Tuning a minibinder against a PqqD family protein

The target is a PqqD family protein from Frigoribacterium: MTDGEGTGRGPGEGRVAPAAGGPGAPGGRGAPTVDGRLVVRVSPRVAVARDGDALVVAQLDRSALRRLEGTAAELWARLDGVAAVDDLVDASLADHPGADPAAVREQVAAFVDQLLAEGLVERAERA

The starting binder has 63 residues: QNFHIVDPIDYIRRLLRSKSKKAREKGKRFIREFKKAYKEYGGDNPESREVIRQLEELEREAQ

Predicted starting complex, target first:
Amino acid sequence: MTDGEGTGRGPGEGRVAPAAGGPGAPGGRGAPTVDGRLVVRVSPRVAVARDGDALVVAQLDRSALRRLEGTAAELWARLDGVAAVDDLVDASLADHPGADPAAVREQVAAFVDQLLAEGLVERAERA
Amino acid sequence: QNFHIVDPIDYIRRLLRSKSKKAREKGKRFIREFKKAYKEYGGDNPESREVIRQLEELEREAQ
Repeated sequence: MTDGEGTGRGPGEGRVAPAAGGPGAPGGRGAPTVDGRLVVRVSPRVAVARDGDALVVAQLDRSALRRLEGTAAELWARLDGVAAVDDLVDASLADHPGADPAAVREQVAAFVDQLLAEGLVERAERA
Repeated sequence: QNFHIVDPIDYIRRLLRSKSKKAREKGKRFIREFKKAYKEYGGDNPESREVIRQLEELEREAQ
């Protein structure tokens, strides 16, 4: 597969191939969709209310409500349009000594990805 | 994860029907807060308008 970045070293023969030999990307799976450099901020279309130690957030274009507790509420508080996902992971690891770094990264990435999908946060824009 | 999806009208209605006075007052607070938020920052779309209508209905139920 070194020819044009496609090595022939044990290719997955019998796979359904892309239709053309264009610069096709690898098959798109729901695997890692969140870059550690990604920065997000709370959407202006979200309302937040406190419910004891939990946060209740509403996406104002929908009739959906989310209840954030524990680690989720802690991460939410850090979504300031400046901290990147890597920064959120570092902060979470600092707050939870003994937590598995890989597990924390997975949880933070999944959390941010879910918030993006639901319109609760948006990518921070830069020039 | 500590992240749950809840229908906001059903959630508030359950608070308003609680035997706990604190829970009922929380429900009334949520009605006021979310109604204000939807009117000020919600999109101009049918779903947002329906949420406002439902919140106003809950408000009347709570008297």

The site spans target strands carrying Ala49, Asp51, Val56 and Leu65, a loop from Leu60 to Ala64, and nearby helices. The binder meets it with an N-terminal segment and three helices, and every change below is made to the binder. All structures and binding effects here come from computation, not measurement.

Q: Does the Tyr41→Phe variant hold onto the target as well as before?

A: Yes, about as well, by prediction. Tyr41, in helix 2, only grazes target Arg45 and Leu60, while Phe41 hydrogen bonds to Arg45 through its backbone. The hydroxyl seems dispensable, but the starting design stays.

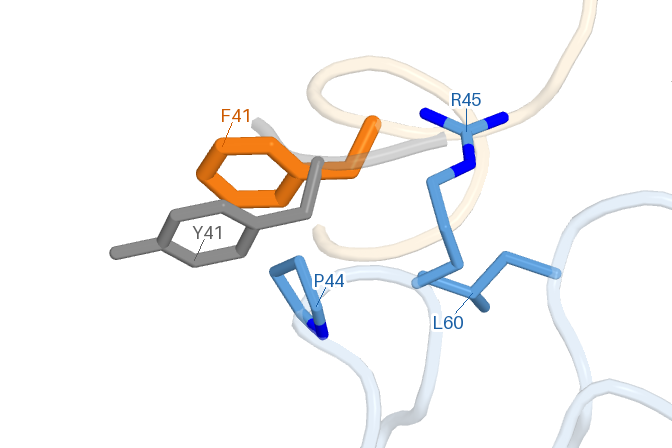
Tyr41→Phe, with the old side chain gray, the new one orange, and target Pro44, Arg45 and Leu60 blue. Throughout, dashed lines are the polar contacts of just the one model drawn; the description keeps to bonds found in a majority of the models.

Q: Briefly, what does Asn45→Glu do to binding?

A: Little, as modelled, and it is not kept. This loop asparagine only brushes target Asp61. The variant's placement is uncertain, so contacts cannot explain the result.

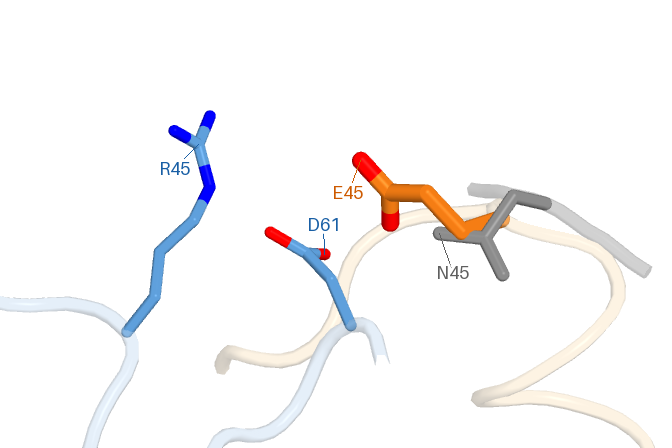
Asn45→Glu, overlaid on the earlier pose, with target Arg45 and Asp61.

Q: Suppose we introduce Tyr38→Leu. What happens to binding?

A: Predicted binding decreases. From helix 2, Tyr38 rests against target Leu60 and hydrogen bonds to the backbone of Gln59 and Arg62. The variant cannot be placed reliably, but leucine's lack of a hydroxyl for those bonds is a likely cause.

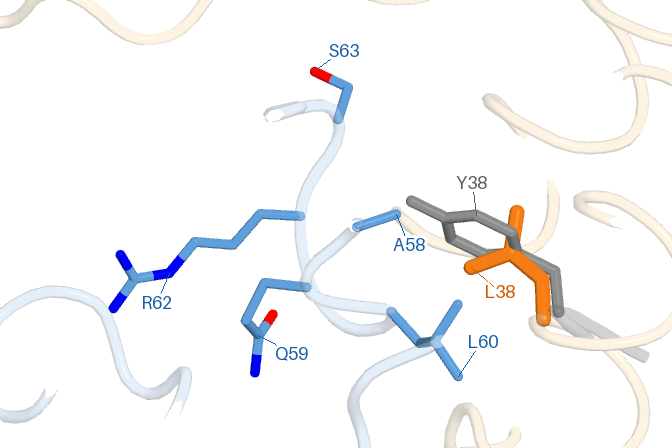
Tyr38→Leu, overlaid on the earlier pose, with target Gln59, Leu60 and Arg62.

Q: How does Ser48→Phe look for binding?

A: Poor; computed binding deteriorates. Ser48, in helix 3, hydrogen bonds to the backbone of target Leu60. A phenyl ring cannot do so and may crowd the loop, though no dependable structure confirms this.

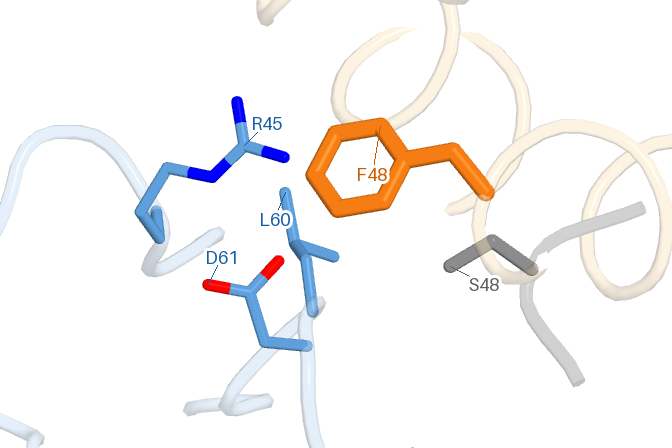
Ser48→Phe beside target Arg45, Leu60 and Asp61.

Q: Does the His4→Pro variant hold on as well as before?

A: Yes, and it is predicted to hold far better, becoming the best design so far. Both residues, in the N-terminal loop, merely skim target Leu65, Arg66 and Arg67. Binder Glu47 gains contact with target Ser63, but that also happens with Tyr41→Phe, without benefit. Perhaps proline instead stiffens the backbone in a shape suited to binding.

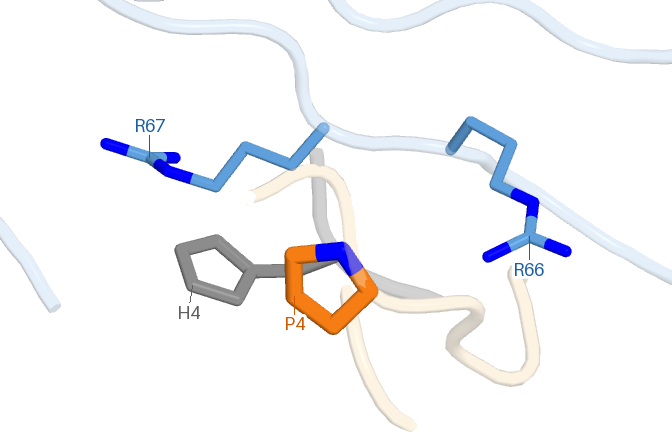
His4→Pro near target Arg66 and Arg67, with the old binder overlaid on the new pose.

Q: In short, how does Phe30→Leu affect binding?

A: It impairs predicted binding. Phe30, in helix 2, lies against target Ala49, Arg50 and Asp51, whereas leucine hardly reaches the first two. The broad ring probably covers this strand better.

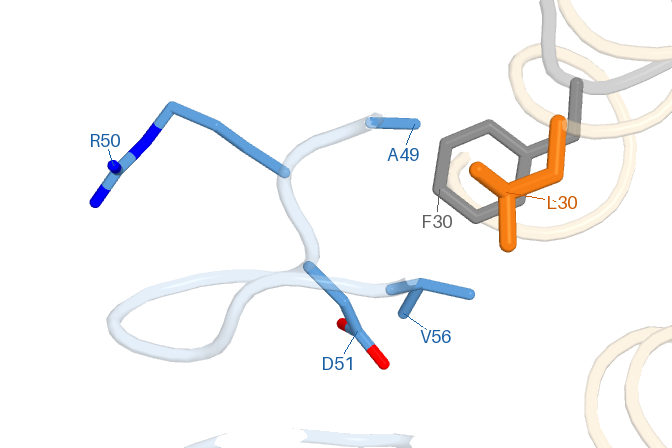
Phe30→Leu with target Ala49, Arg50, Asp51 and Val56.

Q: If we introduce Glu47→Met, what happens?

A: Modelled binding falls sharply. Glu47, in helix 3, sits against target Arg62 and Ser63 and hydrogen bonds to the Ser63 backbone. Methionine lacks the carboxylate that presumably secures this loop, and the variant's position is unresolved.

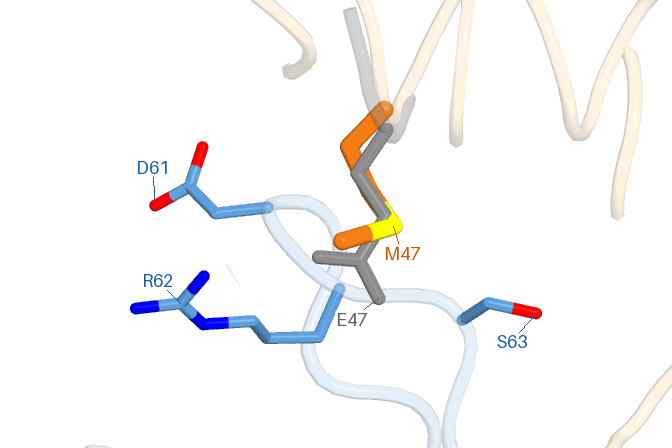
Glu47→Met, overlaid on the earlier pose, with target Asp61, Arg62 and Ser63.

Q: How does Val6→Glu look?

A: Unremarkable, with predicted binding about unchanged, so valine stays. Either residue in the binder's strand pairs its backbone with that of target Leu65. Valine's packing against Leu65 disappears, suggesting that this side chain contributes little.

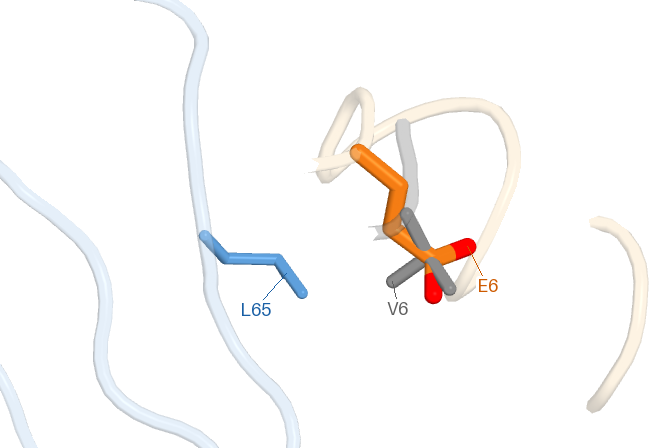
Val6→Glu beside target Leu65.

Q: Does the Phe30→Tyr variant keep its hold on the target?

A: No, it is expected to hold on far less well. Tyrosine adds just a hydroxyl to the ring lying on target Ala49, Arg50 and Asp51. Burying that polar group may be costly, or there may be no room, but the structure is too uncertain to tell.

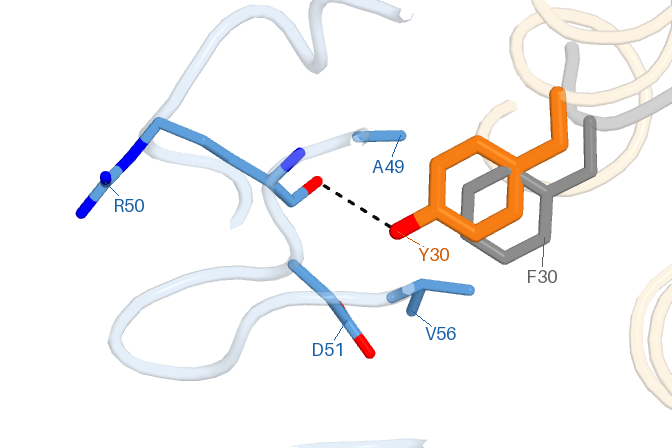
Phe30→Tyr with target Ala49, Arg50, Asp51 and Val56.

Q: Briefly, what does Phe3→Gln do to binding?

A: It impairs computed binding. Phe3, in the N-terminal loop, hydrogen bonds through its backbone to target Arg66 and nestles against Arg66, Leu68, Phe111, Gln114 and Leu115. Glutamine only grazes Arg66, the binder shifts, and its Ile5, Tyr11 and Phe34 lose contacts. The ring likely acts as a hydrophobic anchor.

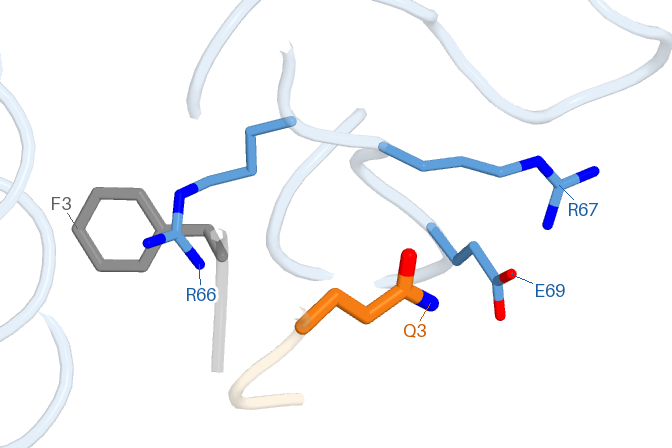
Phe3→Gln near target Arg66, Arg67 and Glu69, with the old binder overlaid on the new pose.

Q: Suppose we introduce Phe34→Val. What happens?

A: Predicted binding stays put, and the change is not kept. Phe34, in helix 2, covers target Val56, Ala58 and Leu65; valine reaches only Leu65. The binder shifts, losing its Val6 backbone bond, while its Phe3 leaves target Leu68 for Thr71, Ala72 and Leu75. Gains may offset losses.

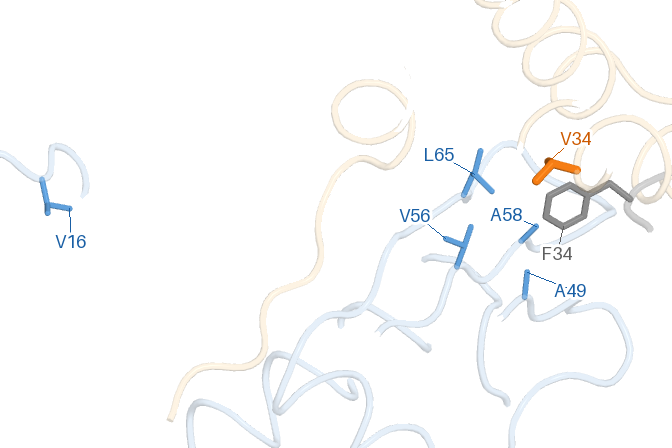
Phe34→Val with target Ala49, Val56, Ala58 and Leu65.

Q: How does Glu47→Ile look for binding?

A: Very poor; modelled binding deteriorates greatly, with no trustworthy placement. Like methionine, isoleucine cannot reproduce glutamate's hydrogen bond to the target Ser63 backbone. Together they suggest that nonpolar bulk is no substitute for it.

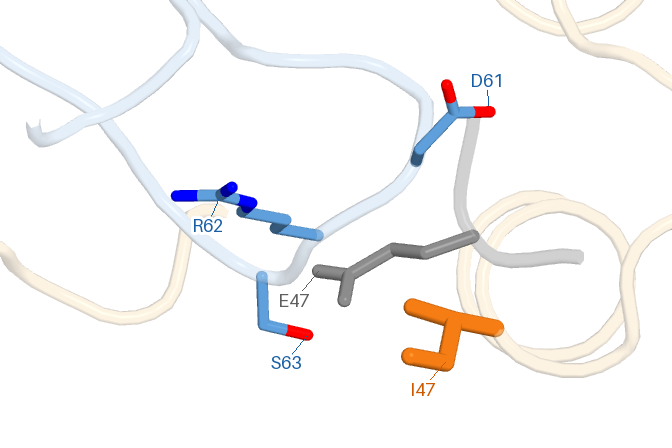
Glu47→Ile beside target Asp61, Arg62 and Ser63.

Q: Does the Gly42→Tyr variant hold on as well as before?

A: No, its predicted hold is far weaker. The loop glycine scarcely meets target Arg45, Leu60 and Asp61, while tyrosine presses on them and hydrogen bonds to Asp61. However, the binder shifts, and its Tyr11 loses contact with target Val56 and hydrogen bonds with Asp51 and Arg67. The local gain apparently costs more elsewhere.

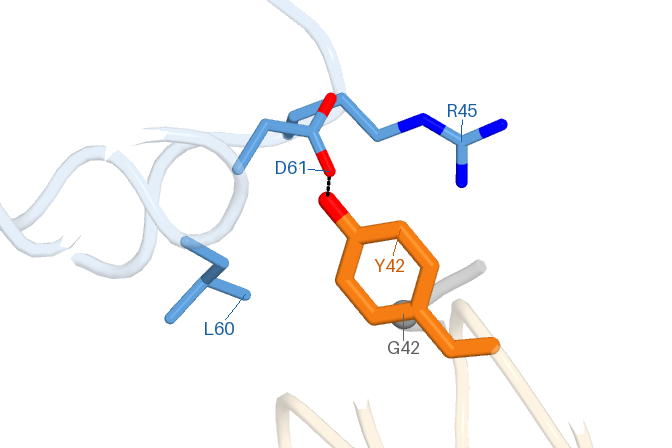
Gly42→Tyr near target Arg45, Leu60 and Asp61, with the old binder overlaid on the new pose.

Q: In short, how does Asp7→Ser affect binding?

A: It improves predicted binding and joins Pro4 in the best design so far. Both residues at this strand position only brush target Ser63, although binder Tyr38 regains a hydrogen bond to the target Gln59 backbone. That bond also returns in variants that do not improve, so the cause remains unclear.

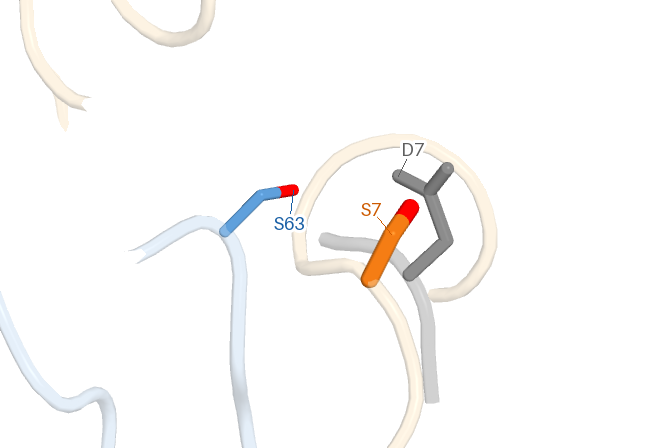
Asp7→Ser beside target Ser63.

Q: If we introduce Pro8→Gly, what happens?

A: Computed binding increases greatly, making this the best design so far. Pro8, in helix 1, leans on target Ser63, Ala64 and Leu65. Glycine, which has the backbone NH that proline lacks, takes over from binder Val6 in pairing with the Leu65 backbone. The binder shifts: its Asn2 backbone bonds to target Thr71, and its Phe3 meets target Thr71 and Ala72. This realignment plausibly seats the whole N-terminal segment better.

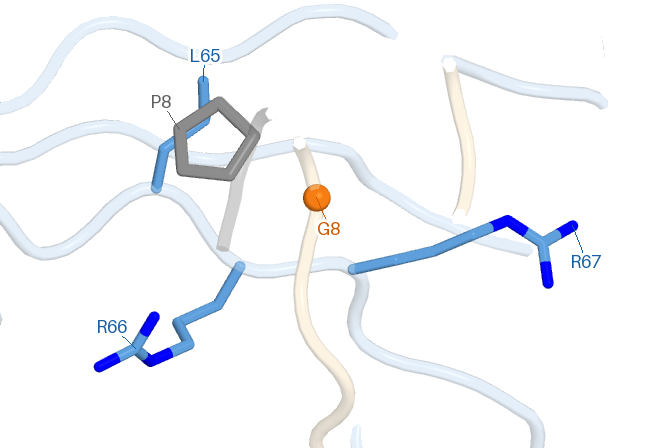
Pro8→Gly near target Leu65, Arg66 and Arg67, with the old binder overlaid on the new pose.

Q: How does Gln1→Leu look?

A: Unremarkable, with modelled binding much the same, so glutamine stays. The terminal residue keeps its backbone hydrogen bond to target Gln107, and leucine adds contact with target His96. A chain end may be too mobile to profit from it.

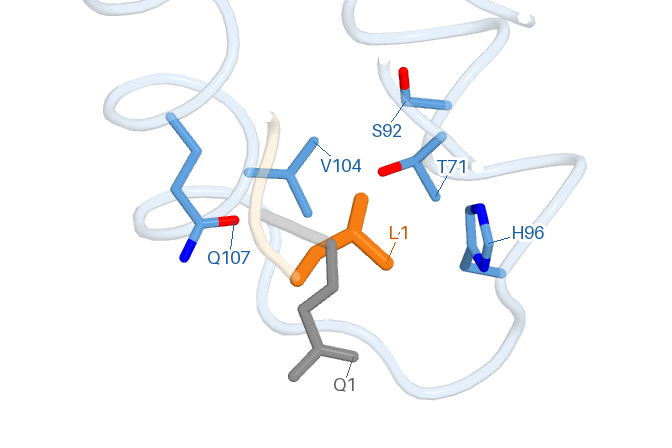
Gln1→Leu with target His96, Val104 and Gln107.

Q: Does the Phe3→Tyr variant keep its hold on the target?

A: Yes, about equally in the prediction, and phenylalanine stays. Either ring lies among target Thr71, Ala72, Leu75, Gln107, Val108 and Phe111. Tyrosine adds a hydrogen bond to target Ser92, which may only repay the cost of taking its hydroxyl out of water.

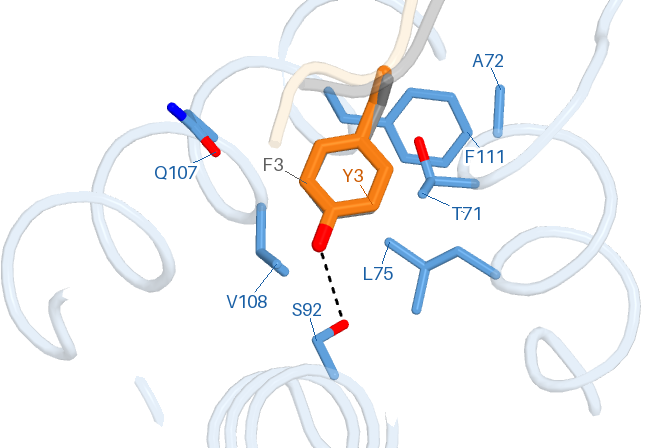
Phe3→Tyr with target Thr71, Ala72, Leu75, Ser92 and Phe111.

The best design overall carries His4→Pro + Asp7→Ser + Pro8→Gly and is predicted to bind far better than the start, with a confidently modelled interface: QNFPIVSGIDYIRRLLRSKSKKAREKGKRFIREFKKAYKEYGGDNPESREVIRQLEELEREAQ

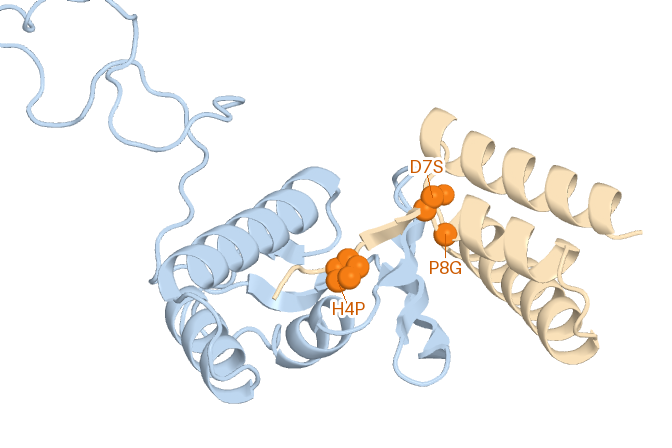
The final complex, with the target pale blue, the binder pale orange and the changed side chains as orange spheres.

For this target, the predictions favor an N-terminal segment with Pro4, Ser7 and Gly8, in which the backbone at binder positions 4, 6 and 8 pairs with target Glu69, Arg67 and Leu65. They favor an aromatic ring at position 3, either phenylalanine or tyrosine, against the target helices, and phenylalanine at position 30 over the target strands. Binder Tyr11 appears to help by bonding to target Asp51, while the target's Leu60 loop is best met by the hydrogen-bonding side chains of binder Tyr38, Glu47 and Ser48.

Binder positions 1, 6, 34, 41 and 45 tolerate the replacements tried. The predictions argue against glutamine at 3, leucine or tyrosine at 30, a bulky tyrosine at 42, and nonpolar replacements at 38, 47 and 48.